The target is methylated-DNA--[protein]-cysteine S-methyltransferase from Pseudomonadota.

Target sequence: MVPEDDAVAHVAAQLAAYFRRELQVFDLPLAPVGNAFLREAWSHLARVPYGTTITYGDLAQRLDKPTSARAIGRANAINPISIIVPCHRVIGADGKLTGYSGGLERKAALLRLEGVNAGWAGHEPARLL

Starting minibinder sequence: MSSEFRSLFEEAYRVAAFYVRRRRRRGASRRAVRRFLRTFFRPMSEFFPDYSGEFRRLRRRLL

Predicted complex (target, then binder):
Amino acid sequence: MVPEDDAVAHVAAQLAAYFRRELQVFDLPLAPVGNAFLREAWSHLARVPYGTTITYGDLAQRLDKPTSARAIGRANAINPISIIVPCHRVIGADGKLTGYSGGLERKAALLRLEGVNAGWAGHEPARLL
Amino acid sequence: MSSEFRSLFEEAYRVAAFYVRRRRRRGASRRAVRRFLRTFFRPMSEFFPDYSGEFRRLRRRLL
């Protein structure tokens, strides 16, 4: 058994379970490379609960050294690992998806998978059925 | 529905890409990356068998 192969099996199993809605909290060792600000921002991002959202401004105020919504947007844009660092859970104060490095359709799909019922069509809130 | 699953699996691709990039920086061979990708996507192929072709396509994009 090779330790690297075990690490892959853990990531693979958890991600598949996430897509089946059987996993809400990833248990994976992460040590993303970044400056102190980025690591703090990504750490707080990782604590945004499954199936919830937070605004850029609210997350910016949660950091040990509070910052601006724009700075959070930048940290999200350079997020080193999709889904596991859940930048898709950060939305605009007006309910718009605003931005996502994989595209707003993918952001909306992740949020809907997690049970967020805003019904986005693109980057703006859509009427619910 | 298939459009939404395609979007989700493209996000799985981005996760795989992160790990492939890291392995390449550490000197992984093309064979080692191919083996990683097969292992990475195996549970998804098992859970979503109707999308096995999609997972093969995503793996090829990372080689």

All structures and binding effects here are computed, and only experiments could confirm them.

The first step is L8G+E10R. The binder's Leu8 sits against the target's Phe19, Ala109, Leu110 and Leu113, while its Glu10 forms a salt bridge with target Arg106. The modelled interaction gets much weaker, and no reliable pose emerges. Glycine probably leaves the hydrophobic patch uncovered, and arginine would face a like charge.

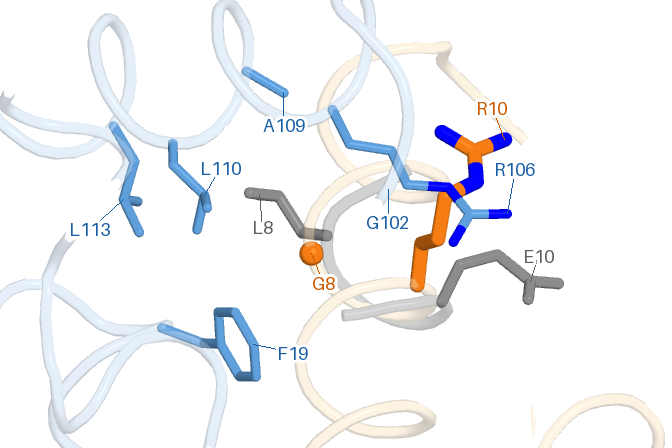
L8G+E10R overlaid on the earlier pose near target Phe19, Arg106 and Leu110, with old side chains gray, new ones orange and target residues blue. Dashes in these pictures mark polar contacts in a single prediction; the text counts only contacts that most of the models share.

Y19F+F40H alters binder Tyr19, which touches target Val11, and binder Phe40, which touches target Val11 and Leu15. The result is a large predicted loss, with the binder's placement uncertain. Polar histidine may suit these aliphatic neighbors poorly, though the missing tyrosine hydroxyl could also matter.

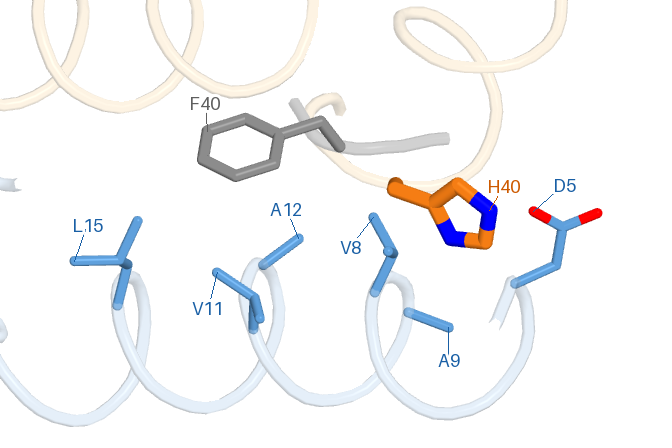
F40H beside target Val8, Val11 and Leu15.

In F18Y+T39V, binder Phe18 starts against the target's Pro80 and Ile81, and binder Thr39 against its Val8. The pair is predicted to boost binding and becomes the running best. Tyr18 keeps the same partners, while Val39 also reaches target Ala9. Replacing threonine's hydroxyl with a methyl plausibly suits this nonpolar surface, but either substitution could be responsible.

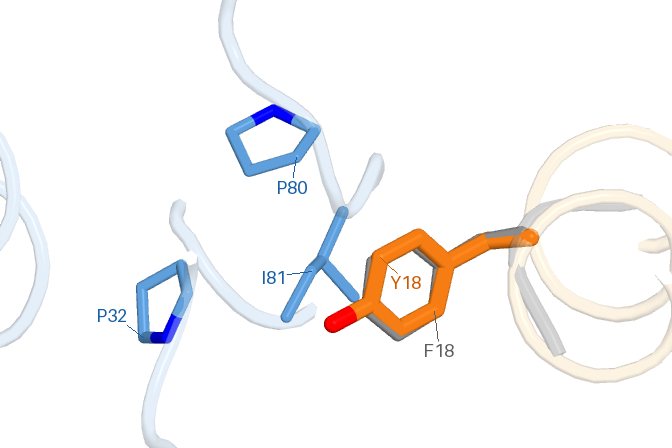
F18Y with target Pro32, Pro80 and Ile81.

Next comes E11Y+Y18M. Binder Glu11 hydrogen-bonds to target Ser82 and Tyr100 and pairs with target Arg106, while binder Tyr18 covers target Pro80 and Ile81. This design ranks far worse and has no dependable pose. Tyrosine cannot reproduce the carboxylate's charged network, and flexible methionine may replace the ring poorly.

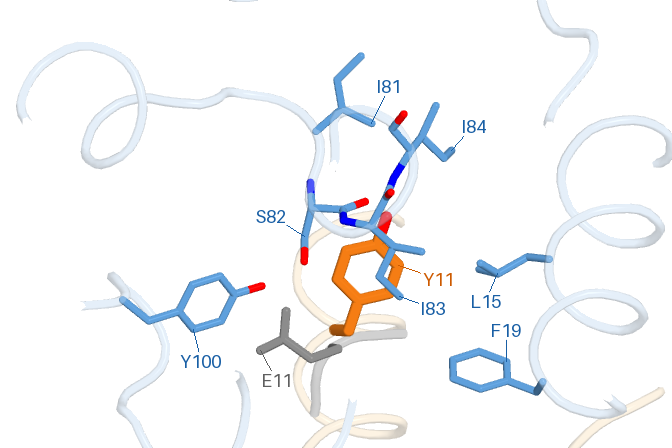
E11Y overlaid on the earlier pose near target Ser82, Ile83 and Tyr100.

A12I+F36W enlarges binder Ala12, next to target Phe19, and binder Phe36, next to target Val8. Predicted binding diminishes sharply. Both new residues keep those partners, but binder Glu10 loses its salt bridge and binder Glu11 leaves target Leu110. The branched isoleucine or the bulky tryptophan may nudge the first helix out of place.

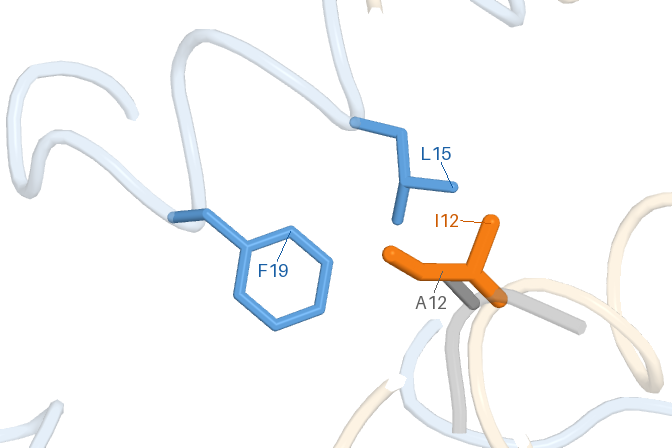
A12I beside target Leu15 and Phe19.

V15Y+M44S replaces binder Val15, which meets target Leu15 and Ser82, and binder Met44, which spans target Ala12, Leu15, Ala16 and Phe19. A large predicted loss follows, and the model cannot place the binder with confidence. Tyrosine may overfill the valine's space, while serine would give up a broad hydrophobic contact.

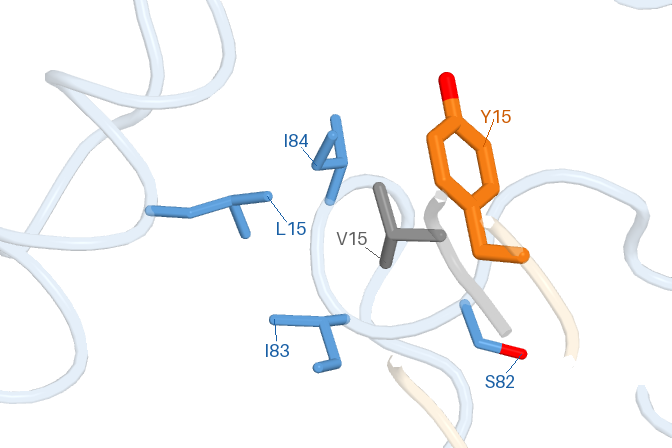
V15Y near target Leu15, Ser82 and Ile83.

With S7A+E11M, the binder exchanges Ser7, which rests on target Arg106, and Glu11, the polar partner of target Ser82, Tyr100 and Arg106. The modelled interaction gets weaker. Ala7 still touches that arginine, and Met11 lies against target Ser82, Ile83, Arg106 and Leu110, but the hydrogen bonds and salt bridge from position 11 are gone. Nonpolar contact seems an incomplete replacement for them.

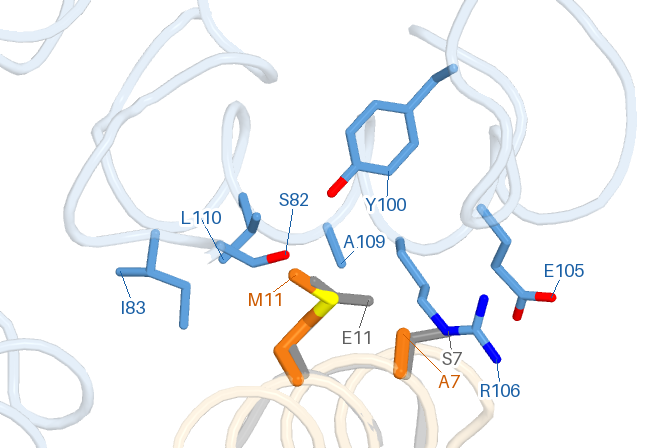
S7A+E11M among target Ser82, Ile83, Tyr100 and Arg106.

L8I+R35Y involves binder Leu8, now on target Phe19, Ala109 and Leu110, and binder Arg35, salt-bridged to target Asp5. It ranks much worse than the running best. Ile8 misses target Leu110, and Tyr35 only grazes the aspartate. The lost charge pair may be to blame, as may isoleucine's branching close to the backbone.

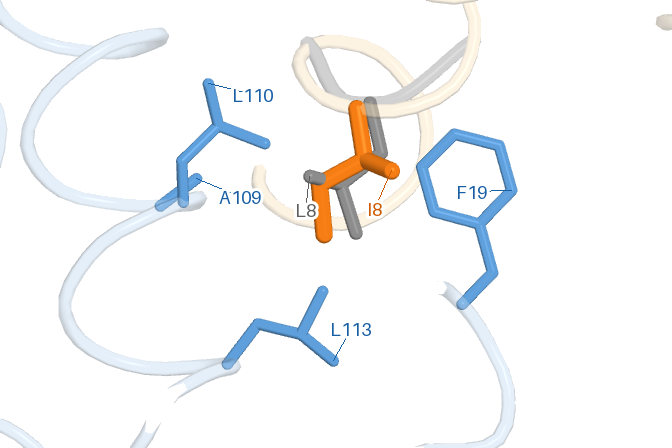
L8I facing target Phe19, Ala109 and Leu110.

L8G+E10Y takes away the same binder leucine, along with the salt bridge from binder Glu10 to target Arg106. The combination is predicted to diminish binding greatly and yields no trustworthy pose. As in the first step, glycine offers the patch no side chain and may loosen the helix, so the effect of position 10 remains unclear.

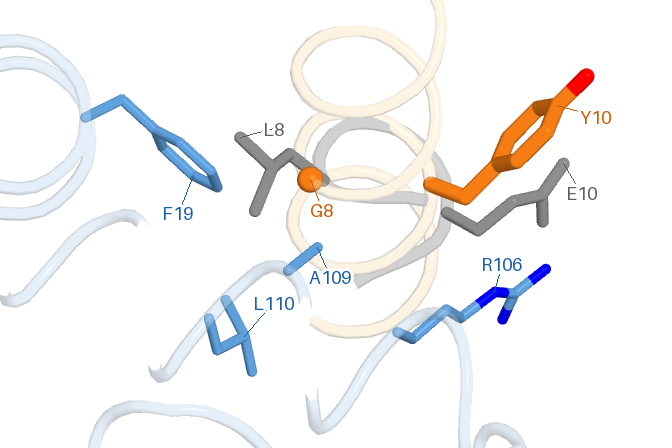
L8G+E10Y near target Phe19, Arg106 and Leu110.

In R14Y+M44F, binder Arg14 begins by touching target Ser82 and hydrogen-bonding to Ser101, close to the like charge of Arg106. Binder Met44 lies along the target's Ala12, Leu15, Ala16 and Phe19. The modelled interaction becomes far weaker. Tyr14 makes only glancing contact, and Phe44 drops target Ala12. Any relief from charge repulsion is apparently outweighed by the lost hydrogen bond or the stiffer ring at 44.

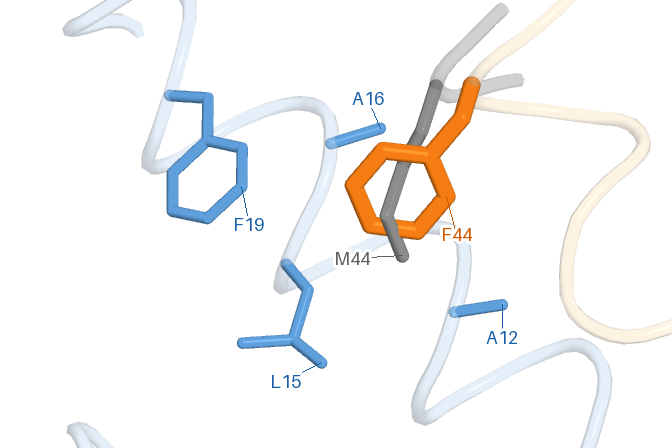
M44F with target Ala12, Leu15, Ala16 and Phe19.

E4Y+E10R replaces binder Glu4, which touches target Ala109 and pairs with Arg112, and binder Glu10, which pairs with target Arg106. The predicted loss is large, and the pose is unresolved. Removing these acids and adding a positive charge probably works against this basic face of the target.

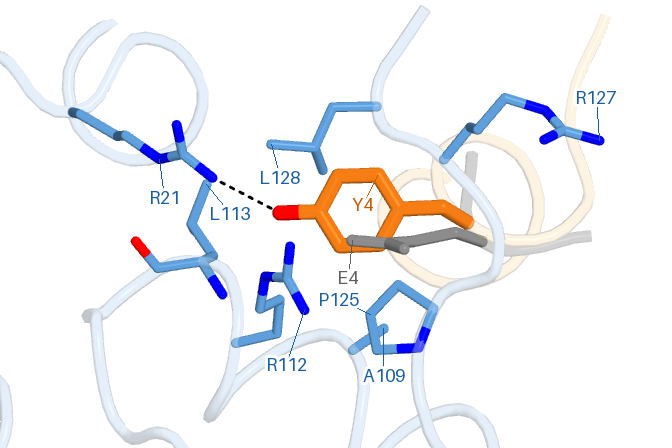
E4Y near target Ala109, Arg112 and Leu113.

A12L+F48L changes binder Ala12 and the binder's loop residue Phe48, both in contact with target Phe19. The modelled interaction gets much stronger, making this the running best. Leu12 touches target Leu15 as well as Phe19, while Leu48 has no lasting target contact. Leucine probably fills space that alanine left open, and it branches farther from the backbone than the isoleucine tried earlier. Its share of the gain cannot be separated from that of F48L.

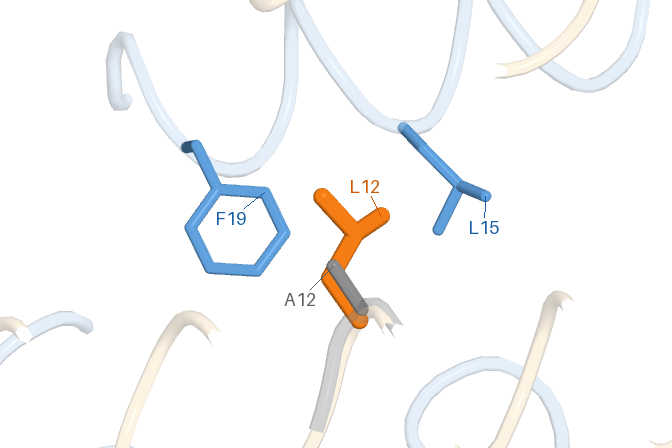
A12L beside target Leu15 and Phe19.

S7L+L8H swaps binder Ser7, on target Arg106, and binder Leu8, on target Phe19, Ala109 and Leu110. The variant ranks worse. Leu7 touches target Glu105 and Ala109 instead, and His8 keeps the old leucine's neighbors. A polar ring may be costly on this hydrophobic patch even when the contacts persist.

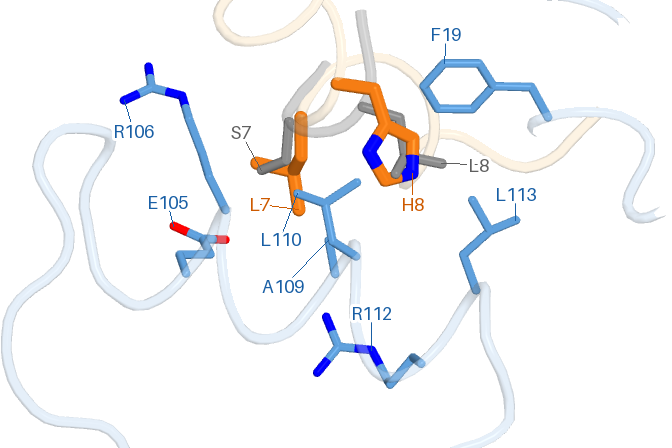
S7L+L8H among target Phe19, Glu105, Ala109 and Leu110.

L8H+F47R combines that leucine substitution with one at binder Phe47, which leans on target Phe19 and Arg20. This brings a steep predicted loss. His8 again holds the patch, but Arg47 leaves target Phe19 and sits by the positive Arg20, likely adding repulsion where there was aromatic contact.

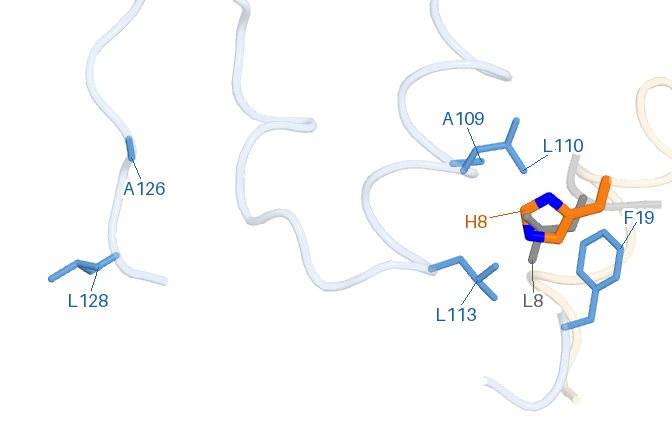
L8H facing target Phe19, Ala109, Leu110 and Leu113.

For L8H+E10Q, the residues replaced are binder Leu8 on its hydrophobic patch and binder Glu10, which in the running best touches target Arg106 without a salt bridge. Binding is predicted to diminish markedly. His8 extends to target Leu113 and Gln10 hydrogen-bonds to the arginine, yet binder Glu11, Arg14 and Val15 each lose contact with a partner. The new contacts may not repay histidine's polarity and the missing negative charge.

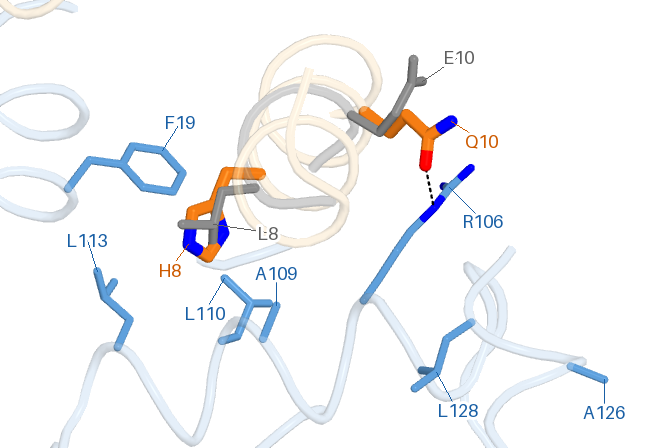
L8H+E10Q near target Phe19, Arg106 and Leu113.

V15I+P43T alters binder Val15, set against target Leu15, Ser82 and Ile83, and binder Pro43, over target Ala12 and Ala13. The design ranks far worse. Ile15 trades target Ser82 for Ile84, Thr43 loses target Ala13, and binder Leu8 slips off target Ala109. Extra bulk at 15 or the loss of proline's constraint may shift how the helices sit.

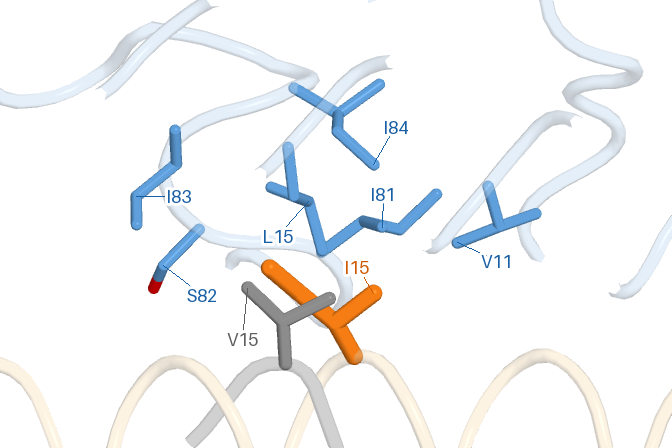
V15I among target Leu15, Ser82, Ile83 and Ile84.

L8H+R59E pairs the replacement of binder Leu8, on target Phe19, Ala109 and Leu110, with that of binder Arg59, which has no regular target contact. The modelled interaction gets much weaker, leaving no credible pose. Histidine is the likelier cause, although reversing a charge in the third helix could disturb the binder itself.

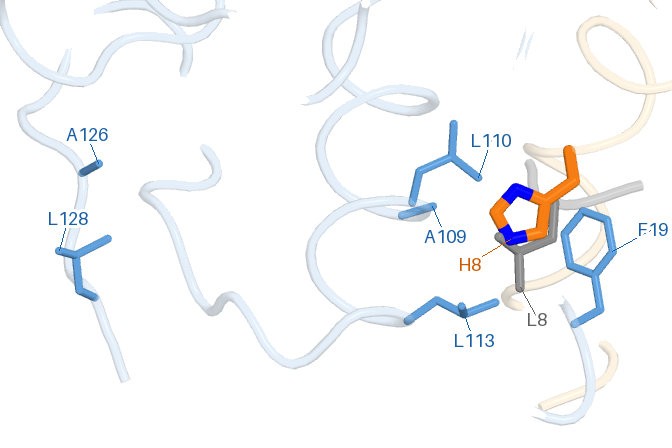
L8H beside target Phe19, Ala109 and Leu110.

The best design overall carries A12L+F18Y+T39V+F48L. It ranks far better than the start and has a confidently predicted interface.

Final sequence: MSSEFRSLFEELYRVAAYYVRRRRRRGASRRAVRRFLRVFFRPMSEFLPDYSGEFRRLRRRLL

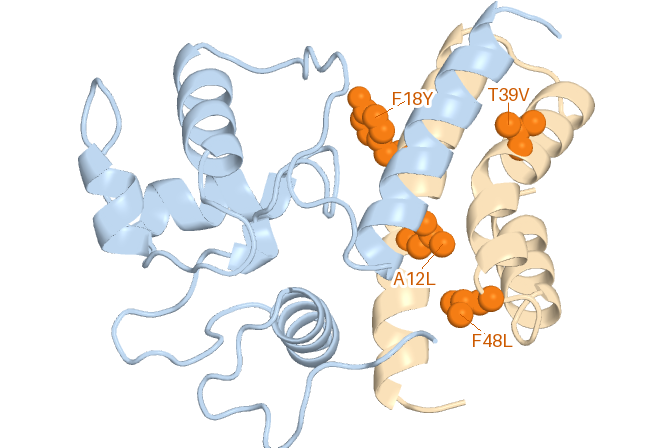
The final complex, with the target pale blue, the binder pale orange and the side chains that differ from the start as orange spheres.

The predictions favor a binder that covers the target's hydrophobic surface with two helices, though every substitution was tested in a pair, so single-position preferences are inferences. On the first helix, they favor leucine at 8 against target Phe19, Ala109 and Leu110, leucine at 12 against target Leu15 and Phe19, compact valine at 15, and an aromatic ring at 18 over target Pro80 and Ile81. On the second, the binder's nonpolar Phe36, Val39, Phe40, Pro43, Met44 and Phe47 follow the target helix from Val8 to Arg20. Acids suit the adjoining polar face, with binder Glu4 at target Arg112, Glu10 near target Arg106, and Glu11 at target Ser82 and Arg106.

The models disfavor glycine, histidine or isoleucine at binder position 8, isoleucine at 12, larger side chains at 15, and the loss of the acid at 11. They also argue against polar residues at 40 or 44, and against new positive charges facing the target's Arg20 or Arg106.